The target is a protein adenylyltransferase, or possibly one domain of it: MYELGESRYCYPGSDVLINIPGFKEQKQLDAFERLVTADRLRILGLRPLKGNYDLKHLCDIHRFIFKDVYPFAGELREEDIAKGNFRFATVKFLVNQTNQLLNELKQDNYLKGLPFDGFVNKLTYYLTELNVLHPFREGNGRTQREFIRCLGLESGYLIDWTAVDPKTILSAMILSPINNTELRNVLNVLLKNRSD

The starting binder is a nanobody of 116 residues: EVQLVESGGGLVQAGGSLRLFCAASGFTVSDDYIAWLRQAPGKRREWVALILTSGGTAYADSVKDRFTISRDNAKNTVSLQMNSLKPEDTAIYFCARMDGGRPTLWGQGTQVTVSS

The site is mostly helical. On the target, Phe32, Leu35 and Val36 form a hydrophobic patch with the loop residues Pro21 and Phe23, bordered by the polar Gln28, Asp39, Arg40, Lys67 and Asp68. The nanobody covers the patch with CDR2 and framework Trp47, while its Tyr33 and CDR3 meet the charged border. All structures and outcomes here come from computation, with no measured affinity behind them.

## Mutant 1: positions 33 and 58

With tryptophan in place of Tyr33 and leucine in place of Ala58, the binder is predicted to fall far behind the starting design, our first incumbent. Tyr33, in CDR1, hydrogen-bonds to the target's Asp39 and Arg40, and Ala58, in CDR2, touches target Phe32. The mutant has no reliable binding mode. Losing the tyrosine hydroxyl is a plausible cause, but the substitutions cannot be separated.

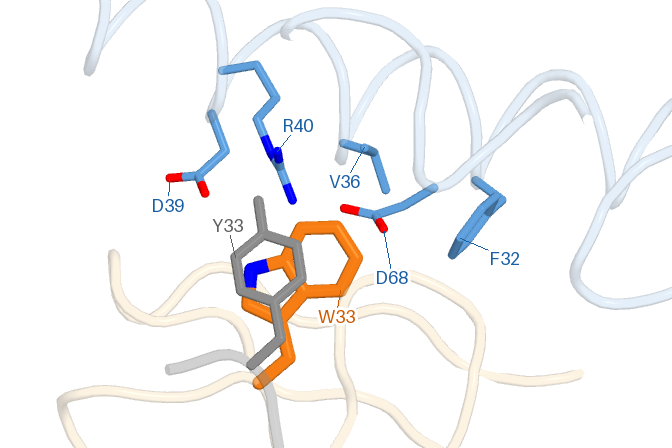
Tryptophan in place of Tyr33 near target Asp39, Arg40 and Asp68, with the old side chain gray, the new one orange and the target's residues blue. These views use one predicted model apiece and draw its polar contacts as dashes; the text follows the consensus of the predictions, so the two can differ.

## Mutant 2: position 58

Tryptophan in place of Ala58 favors predicted binding, and this mutant becomes the incumbent. Where alanine reaches only the target's Phe32, the indole spans Phe23, Phe32 and Leu35, probably burying more of the hydrophobic patch. Elsewhere, binder Trp47 gives up target Phe23, and binder Asp99 gains a salt bridge to target Arg40.

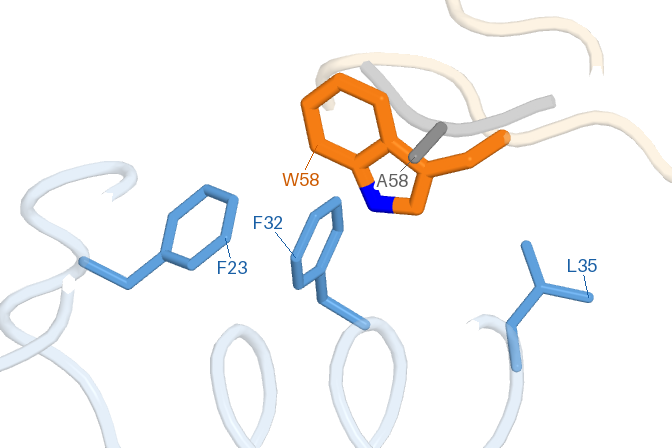
Tryptophan in place of Ala58, with target Phe23, Phe32 and Leu35.

## Mutant 3: positions 98 and 100

For phenylalanine in place of Met98 and serine in place of Gly100, the computed effect is strongly unfavorable. In the incumbent's CDR3, Met98 makes no consistent contact, while the Gly100 backbone hydrogen-bonds to target Asp68. The mutant cannot be placed with confidence. The loop may need glycine's flexibility, though the new ring could equally be responsible.

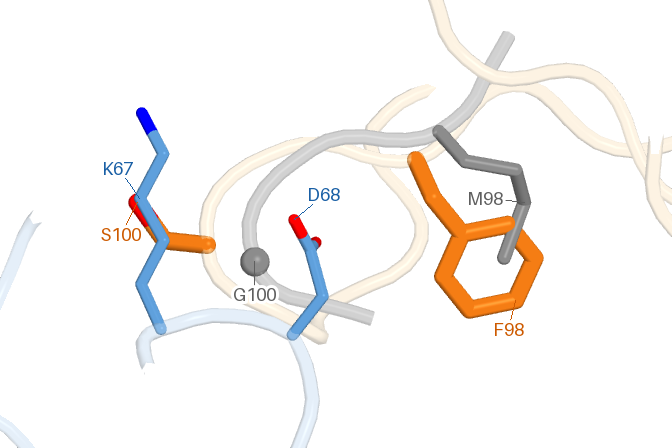
Serine in place of Gly100 and phenylalanine in place of Met98, with target Lys67 and Asp68.

## Mutant 4: positions 52 and 57

After taking alanine in place of Leu52 and aspartate in place of Thr57, the binder is expected to bind tighter, and both CDR2 substitutions are kept. Alanine retains leucine's contacts with target Leu35 and Asp39 but loses Val36, while residue 57 only grazes Leu35 either way.

Binder Trp47, Trp58 and Arg102 gain contacts with target Phe23, Ala31 and Ile20, respectively, as binder Tyr33 and Asp99 lose their packing and salt bridge with target Arg40. A smaller residue 52 may let the nanobody settle differently, although this pair does not isolate it.

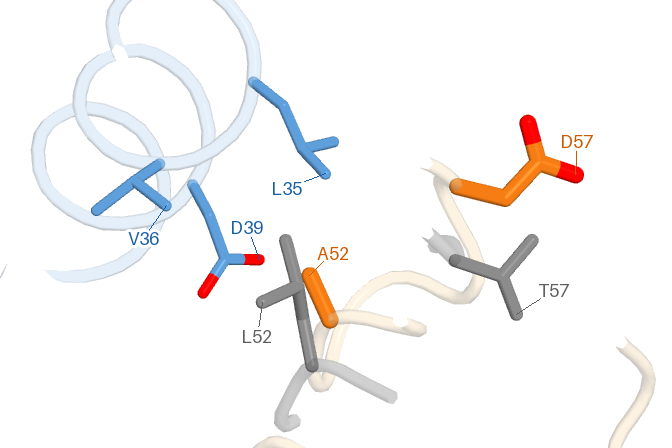
Alanine in place of Leu52 and aspartate in place of Thr57, with target Leu35, Val36 and Asp39.

## Mutant 5: position 52

If serine is put in place of Ala52, the prediction leaves it far behind the incumbent. The alanine methyl rests against target Leu35 and Asp39, whereas serine yields no convincing complex. The size change is small, so the likelier cost is burying a hydroxyl beside a leucine.

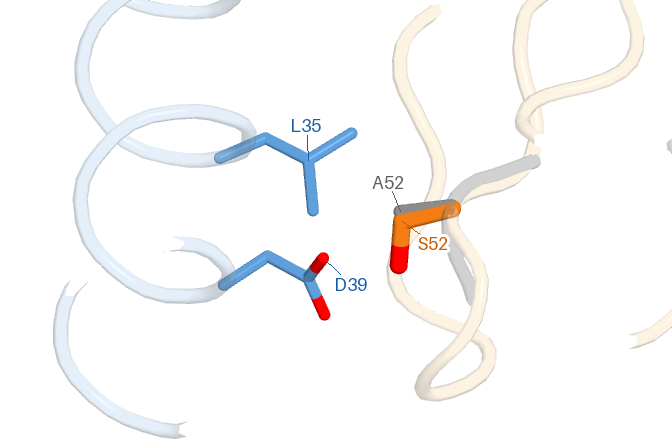
Serine in place of Ala52, overlaid on the incumbent's pose beside target Leu35 and Asp39.

## Mutant 6: position 50

Glutamine in place of Leu50, within CDR2, strongly disfavors modelled binding. Leucine lies against target Phe32, and with glutamine no dependable pose emerges. An amide there would presumably shed water without finding hydrogen-bond partners to compensate.

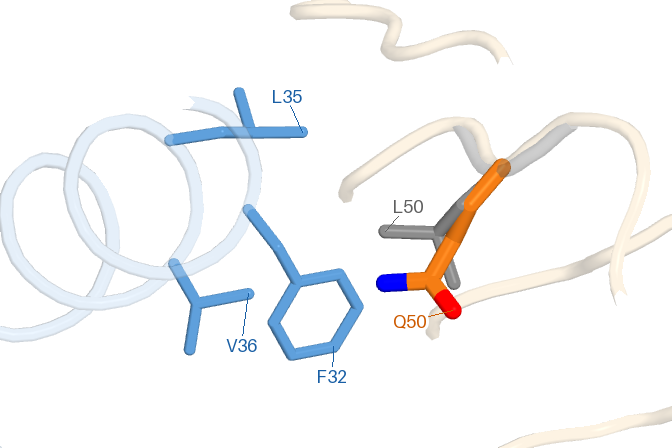
Glutamine in place of Leu50, overlaid on the incumbent's pose with target Phe32, Leu35 and Val36.

## Mutant 7: positions 54 and 101

Lysine in place of Ser54 with isoleucine in place of Gly101 has a very unfavorable predicted effect. Ser54 hydrogen-bonds to target Asp39 and touches Arg42, while the Gly101 backbone bonds to target Asp68. The mutant's placement is uncertain. Lysine might be repelled by the arginine, or branched isoleucine might strain CDR3.

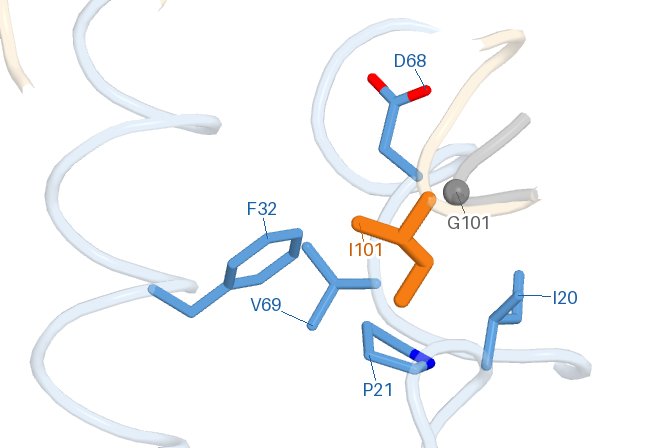
Isoleucine in place of Gly101, overlaid on the incumbent's pose near target Ile20, Pro21, Phe32, Asp68 and Val69.

## Mutant 8: positions 57 and 58

With threonine back in place of Asp57 and alanine in place of Trp58, the binder is expected to bind much more loosely. The incumbent's indole contacts target Phe23, Ala31 and Phe32 and hydrogen-bonds to the Gln28 backbone, whereas Asp57 merely brushes target Leu35. No trustworthy pose remains. The missing ring is the natural suspect, though both positions change.

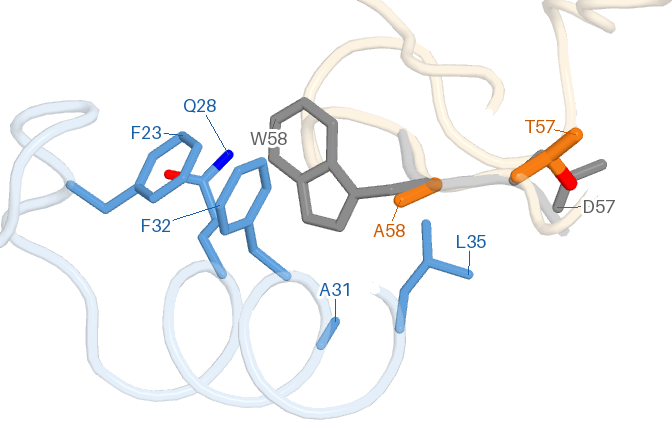
Alanine in place of Trp58 and threonine in place of Asp57, overlaid on the incumbent's pose with target Phe23, Gln28, Ala31, Phe32 and Leu35.

## Mutant 9: position 50

If isoleucine is tested in place of Leu50, it is predicted to come out ahead, and it joins the incumbent. Both isomers contact target Phe32. Binder Trp58 adds packing against target Gln28, while binder Tyr33 and Ala52 stop packing against target Asp39, and binder Thr53 loses a hydrogen bond to target Arg42. Branching nearer the backbone may fit better, but these contacts do not clearly explain the gain.

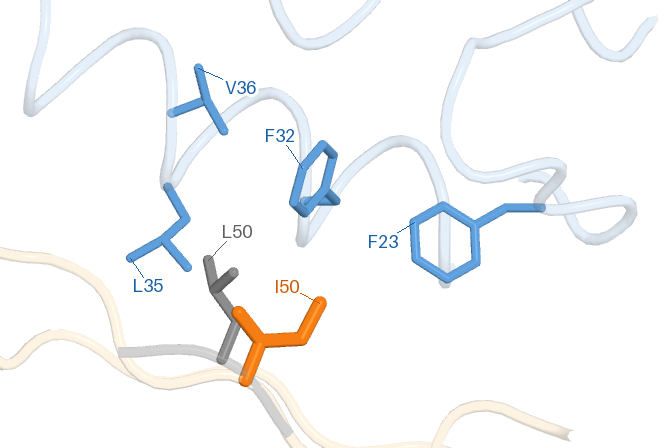
Isoleucine in place of Leu50, with target Phe23, Phe32, Leu35 and Val36.

## Mutant 10: positions 33 and 103

Leucine in place of Tyr33, together with alanine in place of Pro103 in CDR3, weighs heavily against predicted binding. Tyr33 now lies against target Val36 and hydrogen-bonds to Asp39, and Pro103 has no lasting contact. The mutant has no well-defined pose, which could reflect the lost hydroxyl, a looser loop or both.

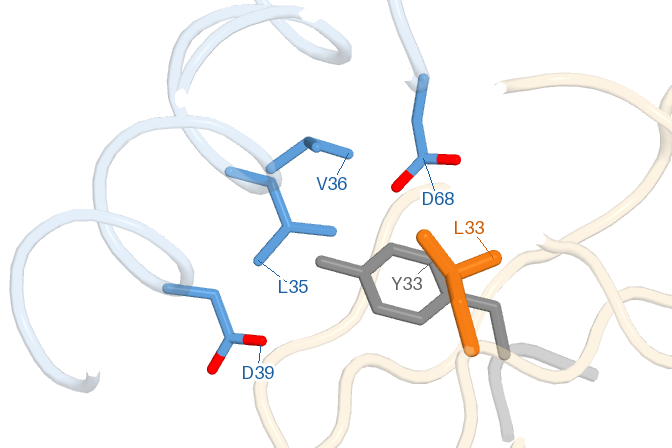
Leucine in place of Tyr33 in the double mutant, with target Leu35, Val36, Asp39 and Asp68.

## Mutant 11: position 33

For leucine in place of Tyr33 alone, the computed effect is strongly unfavorable. Leucine only skims target Val36, Asp39 and Asp68, and cannot supply tyrosine's hydrogen bond. New bonds from binder Thr53, Ser54 and Gly100 to target Arg42, Asp39 and Asp68, respectively, do not compensate. The position seems to need both the ring's reach and its polar tip.

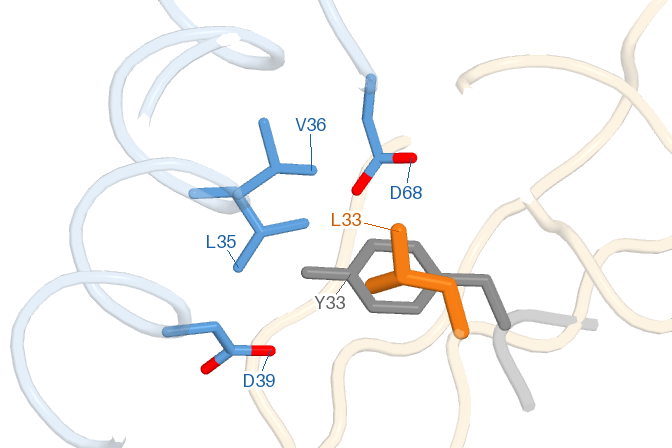
Leucine in place of Tyr33, with target Leu35, Val36, Asp39 and Asp68.

## Mutant 12: position 54

After arginine goes in place of Ser54, the binder is expected to bind more loosely. Serine's hydrogen bond to target Asp39 disappears, and the nanobody adopts a different pose. There the arginine forms salt bridges with target Glu104 and Glu129, hydrogen-bonds to Tyr125 and lies against Gln97, Leu101 and Leu133. The move suggests that a long cation fits the original site poorly.

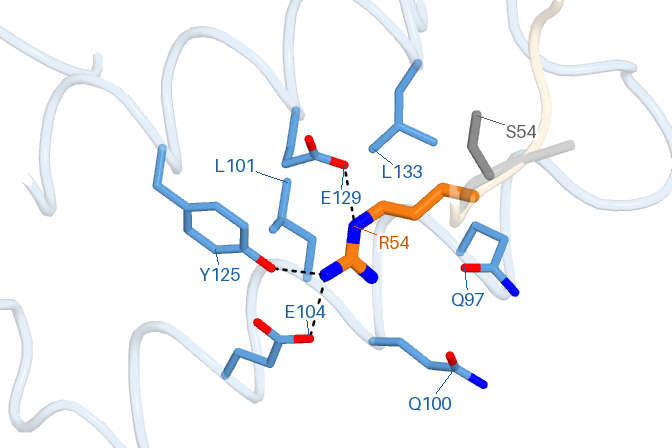
Arginine in place of Ser54, with the old binder overlaid on the new pose near target Glu104, Tyr125 and Glu129.

## Mutant 13: position 102

If threonine is tried in place of Arg102, it is predicted to trail the incumbent by a wide margin. Arg102 reaches from CDR3 to target Ile20, and the mutant gives no credible complex. Since that contact involves packing, threonine may simply be too short to replace arginine's aliphatic stem.

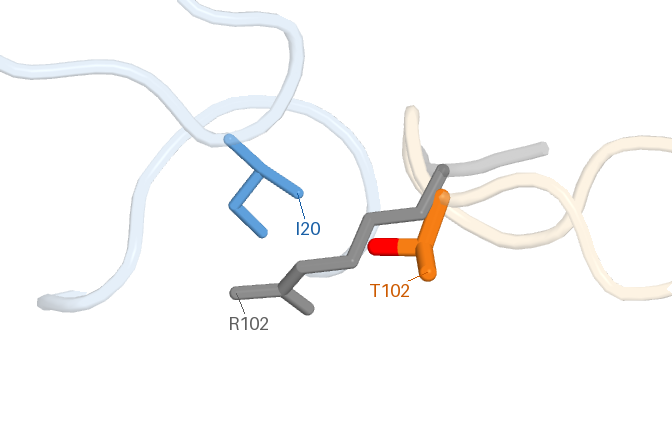
Threonine in place of Arg102, overlaid on the incumbent's pose beside target Ile20.

## Mutant 14: position 103

Alanine in place of Pro103, within CDR3, disfavors modelled binding, though less than when paired with leucine at 33. Neither residue touches the target consistently, so contacts offer no explanation. Proline may help hold the neighboring Arg102 in position.

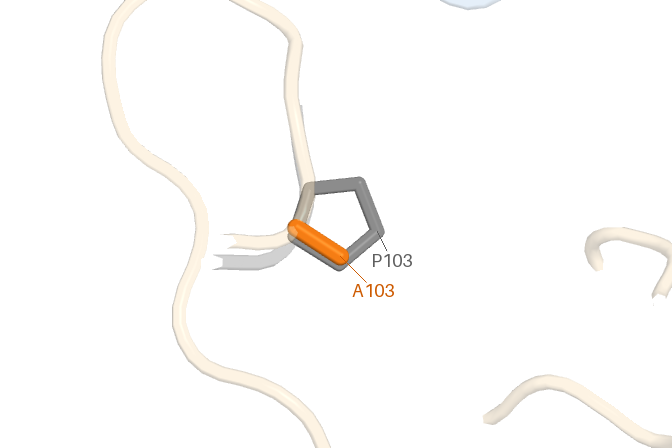
Alanine in place of Pro103, with no target residue near enough to draw.

## Mutant 15: position 58

Phenylalanine in place of Trp58 has a sharply unfavorable predicted effect. Tryptophan covers target Phe23, Gln28, Ala31 and Phe32 and hydrogen-bonds to the Gln28 backbone, while the mutant finds no reliable pose. Aromatic character alone appears insufficient, as phenylalanine is smaller and lacks the indole NH.

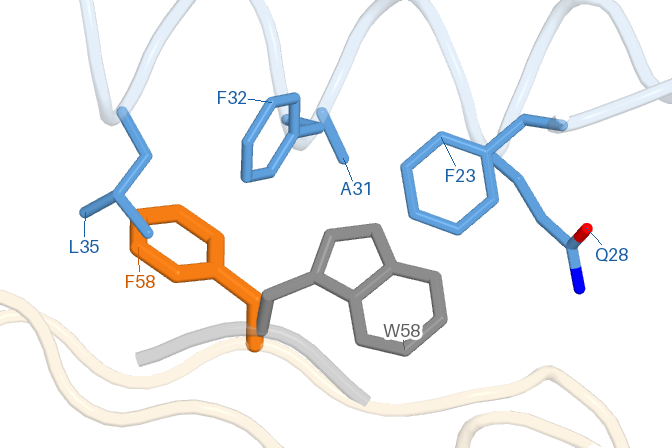
Phenylalanine in place of Trp58, overlaid on the incumbent's pose with target Phe23, Gln28, Ala31 and Phe32.

## Mutant 16: position 52

Once leucine returns in place of Ala52, the binder is expected to bind far more loosely. Leucine touches target Val36 and Asp39 as well as Leu35. However, binder Tyr33 shifts its packing from target Val36 to Asp39, Arg40 and Asp68, and binder Trp47 loses target Phe23 and its hydrogen bond to the Pro21 backbone. Extra bulk seems to unseat the neighbors, which supports a role for alanine in the gain of mutant 4.

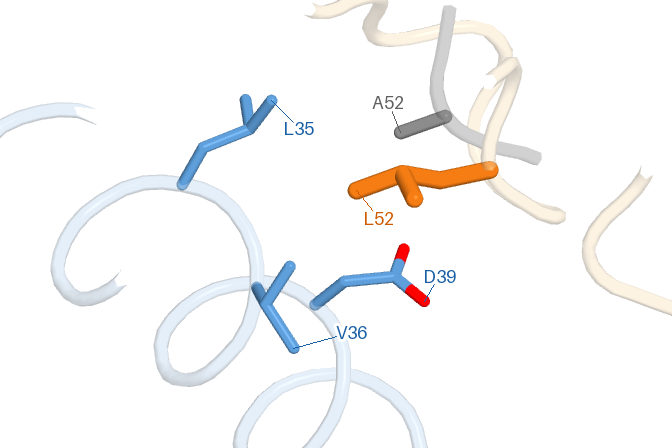
Leucine in place of Ala52, with target Leu35, Val36 and Asp39.

## What the target wants

The best design is mutant 9, carrying Ile50, Ala52, Asp57 and Trp58: EVQLVESGGGLVQAGGSLRLFCAASGFTVSDDYIAWLRQAPGKRREWVAIIATSGGDWYADSVKDRFTISRDNAKNTVSLQMNSLKPEDTAIYFCARMDGGRPTLWGQGTQVTVSS

Its interface is modelled with confidence, and its predicted binding is far better than the starting design's.

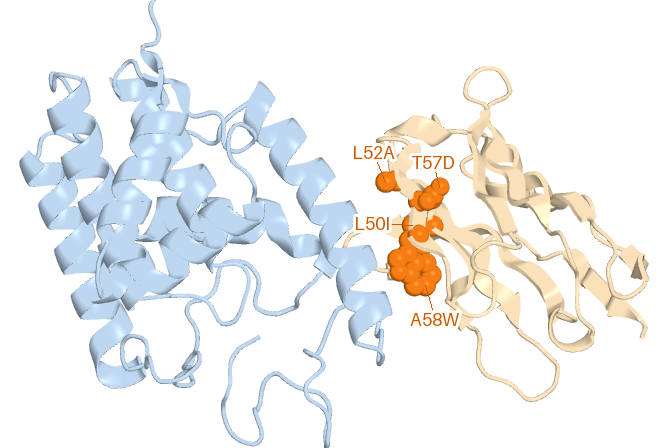
The whole final complex, with the target pale blue, the binder pale orange and the side chains that differ from the start as orange spheres.

The predictions favor a closely fitted nonpolar surface over the target's Phe23, Phe32 and Leu35. On the binder, that means tryptophan at 58 for broad packing and a hydrogen bond, isoleucine at 50 and a small alanine at 52, alongside Trp47, which is never varied. At the edges, they favor Tyr33 and Ser54 as hydroxyl partners for target Asp39, and a long Arg102 against target Ile20, followed by Pro103. Asp57 is carried along, but its own contribution is unresolved.

They argue against polar side chains at 50 and 52, bulk at 52, a smaller ring at 58, leucine at 33 and long cations at 54. The binder's Gly100 and Gly101 are prudently kept, although the evidence there comes only from paired substitutions.